Designing a minibinder against a bacterial chemotaxis protein

The target is a methyl-accepting chemotaxis protein from Bdellovibrionota, or possibly one domain of it. Its site combines an aromatic pocket with loops and several positively charged side chains.

Target sequence: MGMDKSILIVVSMFALSAQAEEACTKEQAKAAVEKVCKEIETKGDGALEMIQAYRFCGSNYVWVQDSEVSMVIHPIKPKLNKTSLKENKDENGKALFVEFDKTAKASKDGGWVDYVWPKPGAEKATDKISFVKKCGGAKNWIAGSGVWK

Starting binder, a helical miniprotein of 73 residues: MEEREERVRERLARLLNQNPELRRALEAMVANDEPAGEADKAKFLEAFGPEDEEDARIFLYLLPEFLKTYWGP

Structure prediction before any mutation:
Amino acid sequence: MGMDKSILIVVSMFALSAQAEEACTKEQAKAAVEKVCKEIETKGDGALEMIQAYRFCGSNYVWVQDSEVSMVIHPIKPKLNKTSLKENKDENGKALFVEFDKTAKASKDGGWVDYVWPKPGAEKATDKISFVKKCGGAKNWIAGSGVWK
Amino acid sequence: MEEREERVRERLARLLNQNPELRRALEAMVANDEPAGEADKAKFLEAFGPEDEEDARIFLYLLPEFLKTYWGP
């Protein structure tokens, strides 16, 4: 399969100015998690199609883990689905998915967890925060979404 | 040099936020645990629009790491 030389002819000069920090906010991530939780409460397994497709703030998404700290659905990395997350740790050794479980179970309204994670393309982890909430309905699923600090 | 890498990384991230079709192509590569092939590299490089050869080299250097780290909680 050779390189398509016609691609090399198309030059696009979309000069995007350096933008201020218009990153996704904590409030937007919380709202997204709550939207997903309502879908889960209403549809159970039927919510999975929405969760897989749902994006906000451009590239942001919501993942869902079960009450045994296993991934139910990760929209970006589906190979994680149905695997245990208990041994996954951030660069500081925090078992972040265990902390998501604990925090979501500690309050009906959900909560926030700080951890470290590399930004896309970066070698070093930086401060990140996720909102996590145990959703209503029969599934006992926990939805979460992270934003960079 | 690190400042230049950071600008290229940020520009790629912004490109993905603003371009749903390119974002879906990247997500597919991440989901399959596959490195970018030459056609994919060319597609992303064209959309990125490097200003000079050094930015192009940095872009191609960063893309594998970008794919590896694109997912997260």

All structures here are models, and every change in binding is calculated, with none measured. Each variant makes replacements in the reference, the best binder so far, which stays in place until a variant improves on it.

The first variant combines Tyr70→Thr and Gly72→Trp in the binder's tail. Tyr70 hydrogen-bonds to target Ser59 and touches Ile76 and Pro120, while the Gly72 backbone bonds to target Tyr61 and His74. Predicted affinity decreases sharply. The tryptophan reaches target residues including Leu80 and Phe97, but the Tyr61 bond is lost and Thr70 has no lasting partner. Either replacement could be responsible.

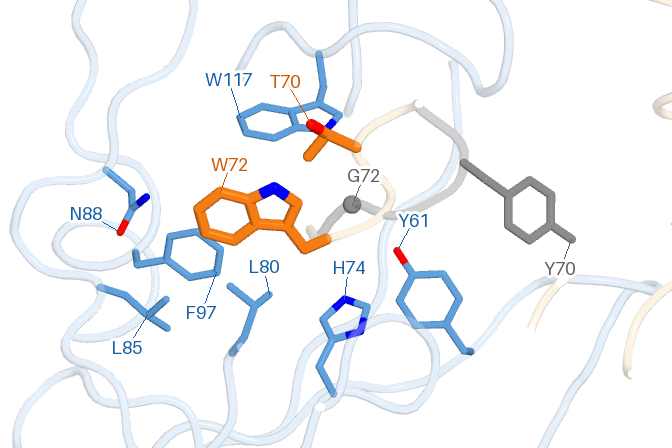
Tyr70→Thr and Gly72→Trp, with old side chains gray, new ones orange, and target residues including Tyr61, His74 and Trp117 blue. Only one of the repeated predictions is pictured each time, with dashes for its possible hydrogen bonds; the text follows the consensus of the predictions, so the two can differ.

Val30→Ala alters a helix 2 residue that rests on target Ile76. The variant is predicted to bind much more weakly. Alanine hardly reaches Ile76, and binder Tyr70 loses its bond to target Ser59. The missing hydrophobic packing is the likely cost.

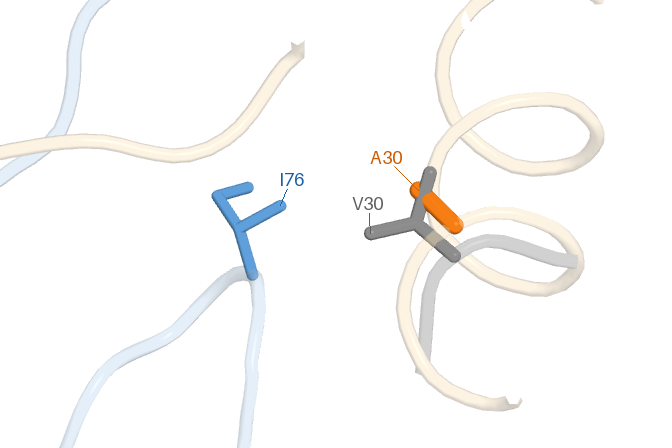
Val30→Ala beside target Ile76.

Glu27→Phe comes together with Glu46→Pro. Glu27, in helix 2, forms a salt bridge with target Arg55 and lies against Ile76; Glu46, in helix 3, has no stable target contact. Predicted affinity decreases greatly, and the binder cannot be placed reliably. Losing the charge pair, putting proline in a helix, or both may explain this.

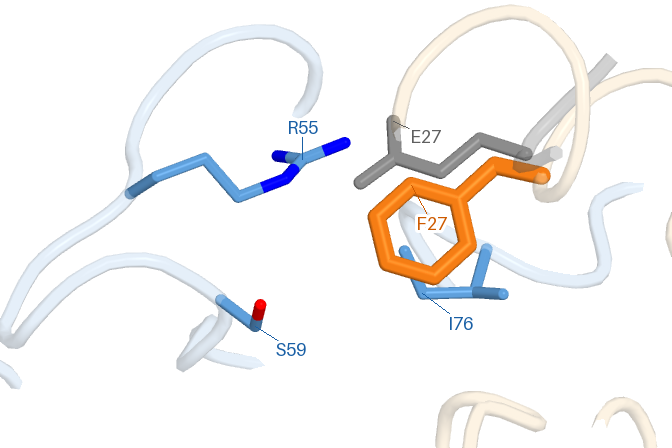
Glu27→Phe overlaid on the reference pose, near target Arg55, Ser59 and Ile76.

Glu46→Lys reverses the charge at that same helix 3 position. Predicted binding is essentially unchanged. Lysine also finds no regular partner, so charge here seems to matter little.

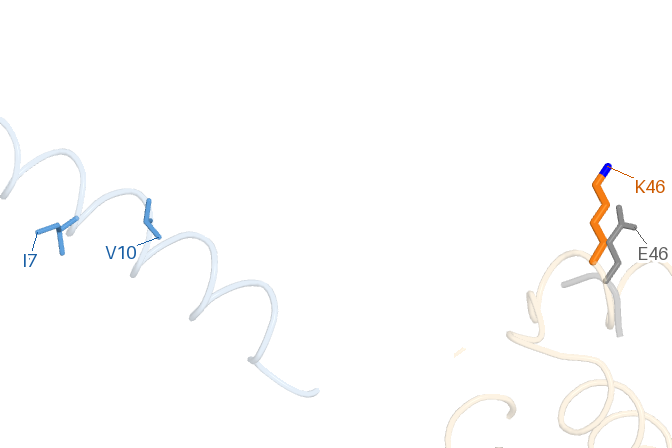
Glu46→Lys, shown with target Ile7 and Val10.

Pro73→Thr changes the binder's terminal residue, which sits among target Trp63, Leu96, Phe97, Phe100, Tyr115 and Trp117, its backbone bonded to Tyr115 and Lys128. This variant is predicted to bind far more weakly. No dependable binding geometry emerges. Proline's rigid, nonpolar ring probably suits the aromatic pocket better than threonine, whose hydroxyl is costly to bury.

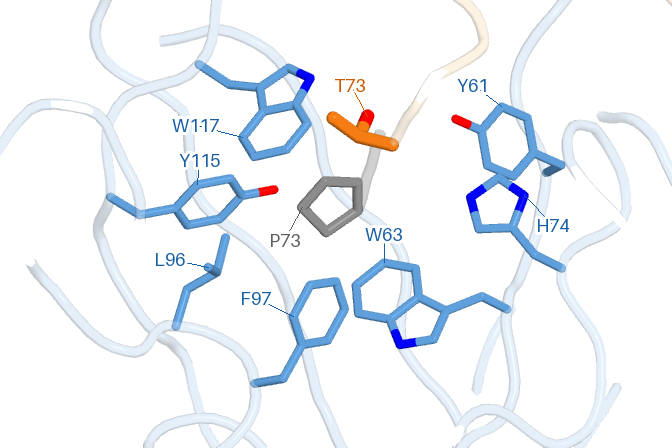
Pro73→Thr overlaid on the reference pose, among target residues including Trp63, Phe97, Tyr115 and Trp117.

In helix 4, Glu65→Gln is paired with Phe66→Gln. Both original residues touch target Gly121, and Phe66 also meets Pro120. Predicted affinity decreases. Gln65 keeps its contact, whereas Gln66 retains only Pro120. Losing an aromatic face against this loop is a plausible cause, though the two effects are not separated.

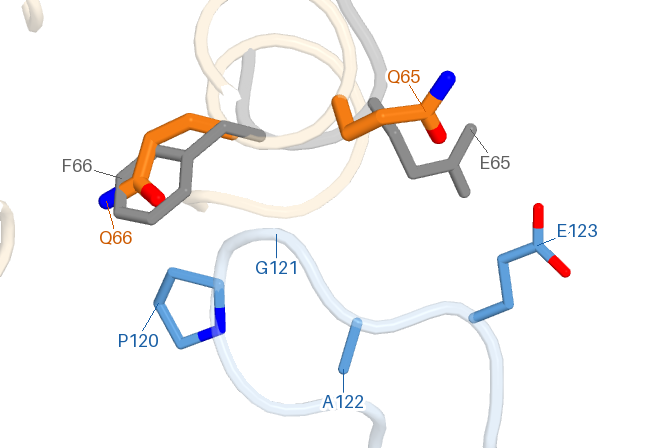
Glu65→Gln and Phe66→Gln beside the target stretch from Pro120 to Glu123.

Leu16→Ile modifies a helix 1 residue that only grazes target Ser59. The variant is predicted to bind more tightly and becomes the reference. Ile16 makes no persistent target contact, but binder Arg9 now bonds to the backbone of target Pro120 and lies against Lys119, despite their like charges. Binder Tyr70 gives up its bond to target Ser59. The benefit may be indirect, through a small shift in how helix 1 sits.

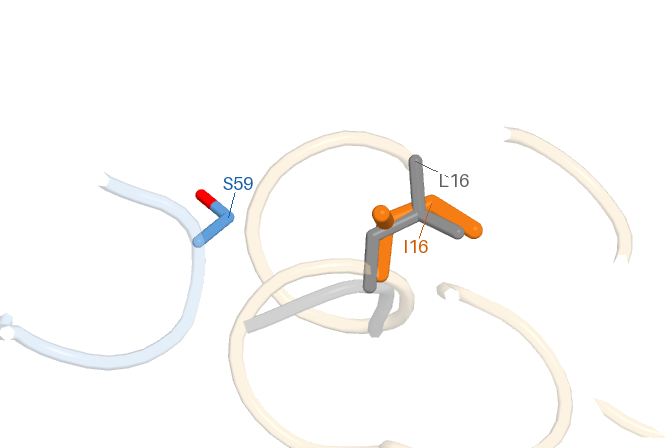
Leu16→Ile near target Ser59.

Phe66→Leu exchanges the ring lying on target Pro120 and Gly121 for a branched side chain. A large decrease in predicted affinity follows. Leucine touches both residues, but binder Arg9 loses its new interactions with target Lys119 and Pro120. Together with the glutamine variant, this suggests that the ring's size or flatness matters beyond hydrophobicity alone.

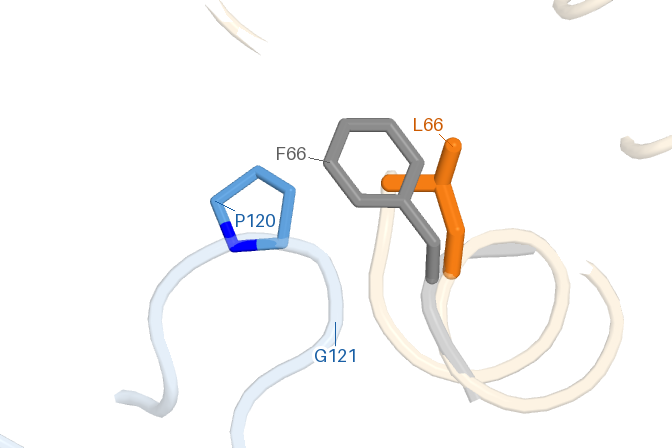
Phe66→Leu against target Pro120 and Gly121.

Glu27→Arg reverses the charge of the residue paired with target Arg55. The binder is predicted to bind much more weakly, and its position becomes uncertain. An attraction has presumably turned into repulsion.

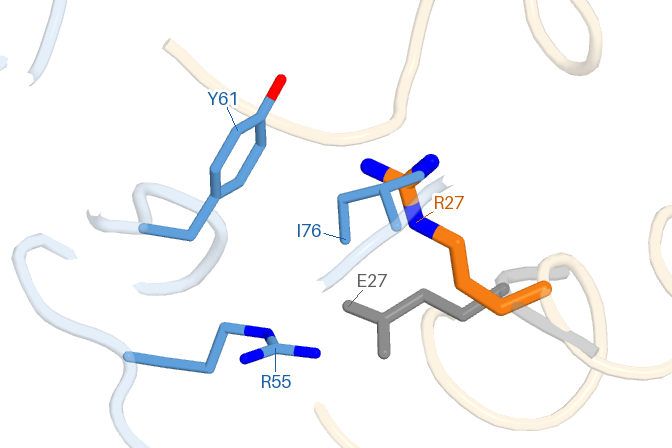
Glu27→Arg overlaid on the reference pose, near target Arg55, Tyr61 and Ile76.

Arg14→Lys affects a helix 1 residue in marginal contact with target Glu21. Predicted affinity holds about level. Lysine has no consistent partner, suggesting that the original contact contributes little.

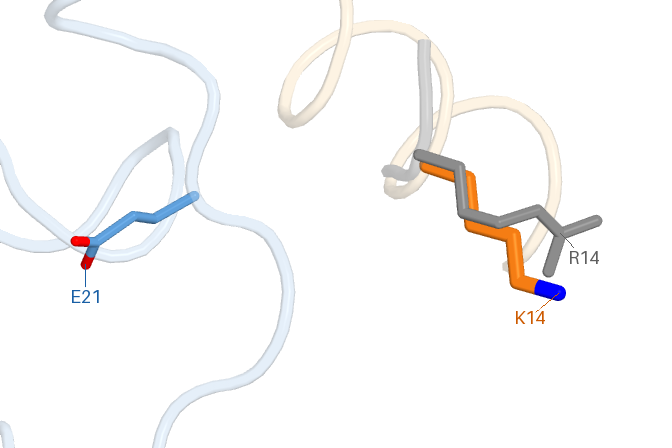
Arg14→Lys near target Glu21.

Glu27→Asn puts a neutral amide in place of the acid that meets target Arg55 and Ile76. Predicted affinity decreases steeply, leaving no trustworthy model of the complex. A shorter, uncharged polar group apparently cannot stand in for glutamate.

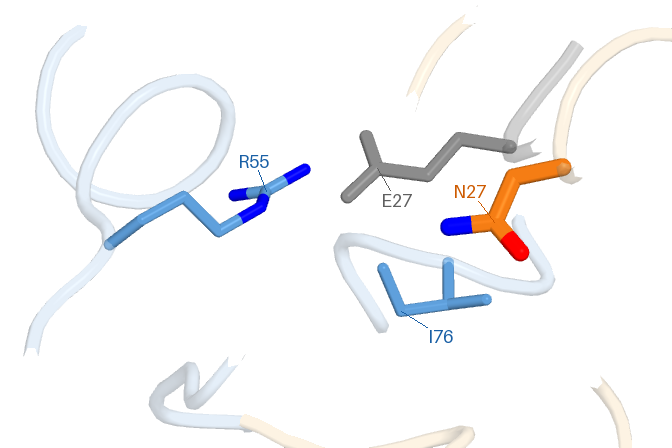
Glu27→Asn overlaid on the reference pose, near target Arg55 and Ile76.

Glu27→Tyr offers the same target pair an aromatic ring with a hydroxyl. This variant is predicted to bind far more weakly, and it too cannot be placed with confidence. Every replacement tried here removes the negative charge, which points to the salt bridge as the common loss.

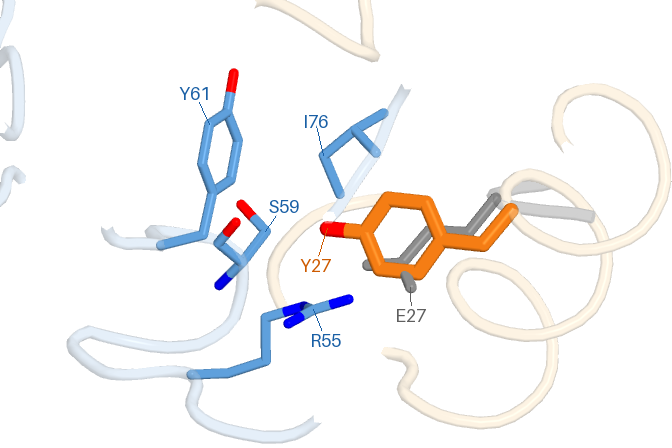
Glu27→Tyr overlaid on the reference pose, near target Arg55, Ser59, Tyr61 and Ile76.

Arg23→His changes a helix 2 residue that lies along target Gly58 and Ser59. The result is a large decrease in predicted affinity. Histidine touches target Arg55 and Ser59 instead, while binder Arg9 leaves target Lys119 and moves its hydrogen bond from Pro120 to Gly121. Arginine's reach to Gly58 may help to seat the binder.

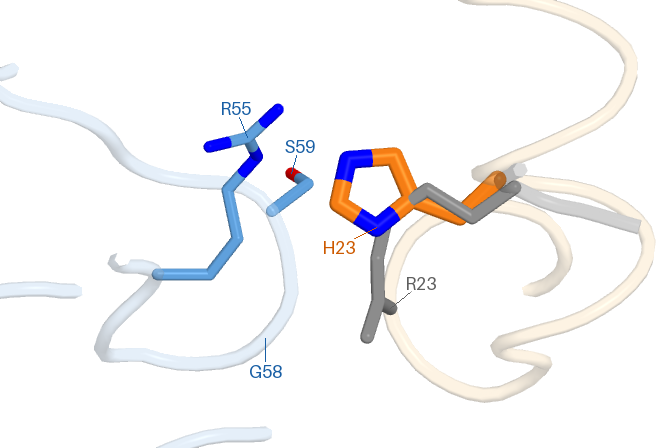
Arg23→His beside target Arg55, Gly58 and Ser59.

Tyr70→Trp enlarges the tail ring that spans target Ile76 and Pro120. The variant is predicted to bind more weakly. Tryptophan keeps Pro120 but trades Ile76 for Ser59, and binder Arg9 no longer rests on target Lys119 and Pro120. The bigger ring probably fits this space less well.

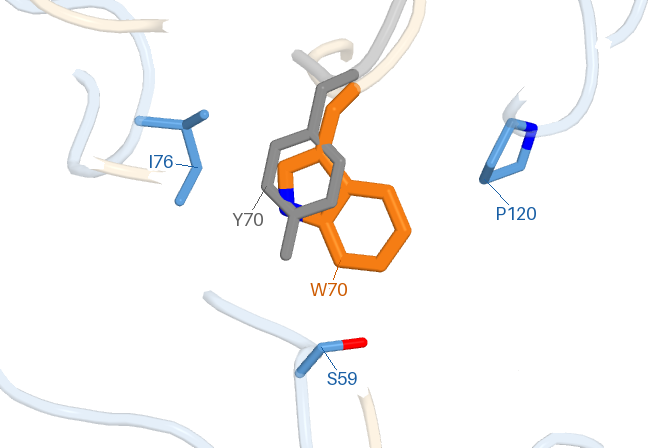
Tyr70→Trp among target Ser59, Ile76 and Pro120.

Thr69→Leu replaces a helix 4 residue that hydrogen-bonds to the backbone of target Gly121. Predicted affinity decreases greatly. Leucine lies against Pro120 and Gly121 but has no hydroxyl to offer. Binder Arg9 and Asn17 also lose bonds to the target backbone, at Pro120 and Cys57 respectively. Nonpolar contact seems a poor substitute for hydrogen bonding here.

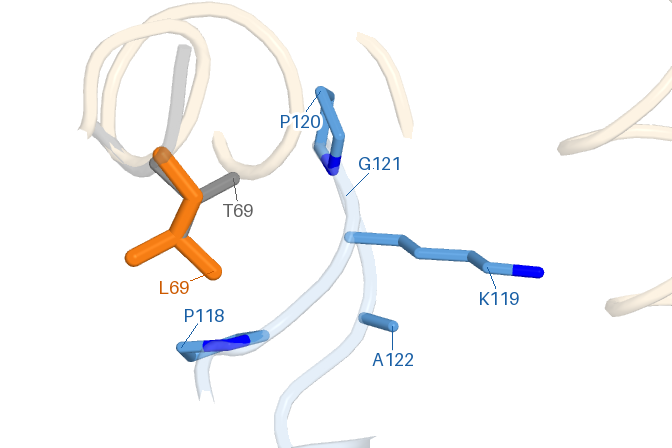
Thr69→Leu beside the target stretch from Pro118 to Ala122.

Ala13→Gln is combined with Trp71→Ala. Ala13, in helix 1, has no regular target contact. Trp71, in the tail, touches target His74, Ile76, Lys77, Leu80 and Trp117, and its backbone bonds to Trp117. Predicted affinity increases, and both replacements join Ile16 in the reference. Gln13 hydrogen-bonds to target Ser59, while Ala71 keeps only Ile76 and Lys77. Binder Val30 gains contact with target Lys77, although binder Asn17 loses its bonds to the target backbone. The new hydrogen bond or a less crowded tail could explain the gain, but neither replacement is tested alone.

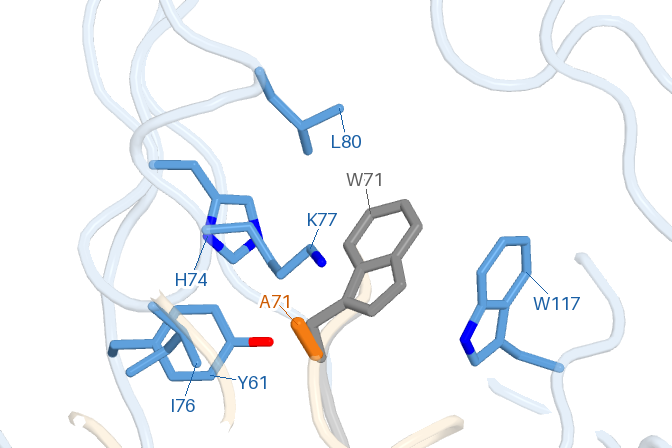
Trp71→Ala among target residues including His74, Ile76, Lys77 and Trp117.

Asn17→Asp places a charge on a helix 1 residue that hydrogen-bonds to target Ser59. Predicted binding stays much the same. Aspartate keeps that bond and adds one to the Ser59 backbone, so either side chain appears to serve.

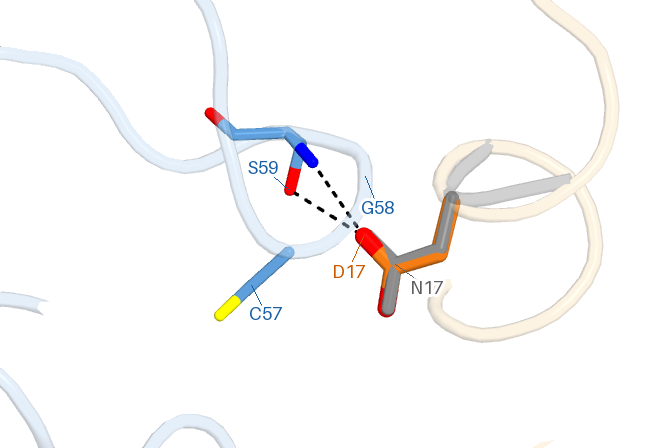
Asn17→Asp beside target Cys57, Gly58 and Ser59.

Asn17→Asp is then paired with Val30→Ala. In the reference, Asn17 bonds to target Ser59 and Val30 rests on target Ile76 and Lys77. The variant is predicted to bind more weakly. Asp17 bonds to Ser59 and touches target Gly58, but Ala30 only brushes valine's former partners, and binder Glu65 loses contact with target Gly121. Since aspartate alone makes little difference, the lost valine packing is the likely cause.

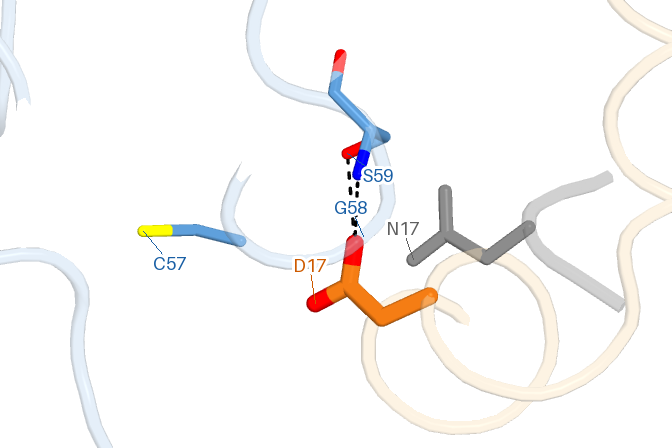
Asn17→Asp in the paired variant, beside target Cys57, Gly58 and Ser59.

The best design overall carries Ala13→Gln, Leu16→Ile and Trp71→Ala. It is predicted to bind much more tightly than the starting binder, and its interface is modelled with confidence.

Final sequence: MEEREERVRERLQRLINQNPELRRALEAMVANDEPAGEADKAKFLEAFGPEDEEDARIFLYLLPEFLKTYAGP

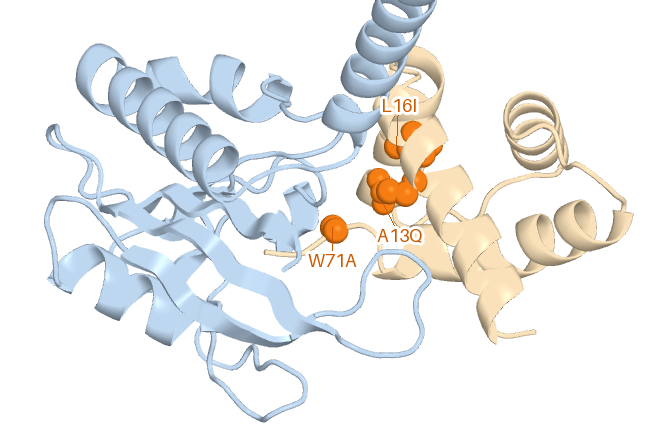
The final complex, with the target pale blue, the binder pale orange, and side chains that differ from the start as orange spheres.

For this target, the predictions favor a binder with Pro73 in the aromatic pocket, a negatively charged Glu27 opposite target Arg55, and the nonpolar bulk of Val30 on target Ile76. At the target's Pro120–Gly121 loop they prefer the binder's Phe66 and Tyr70 rings and its Thr69 hydroxyl. Around target Ser59 they favor a long arginine at binder position 23 and accept asparagine or aspartate at 17. Isoleucine at 16 is preferred to leucine, and glutamine at 13 with alanine at 71 is favored as a pair, while positions 14 and 46 tolerate lysine. The predictions argue against removing the charge at 27, shortening 23 or 30, giving up the ring at 66 or 73, and placing leucine at 69 or tryptophan at 70.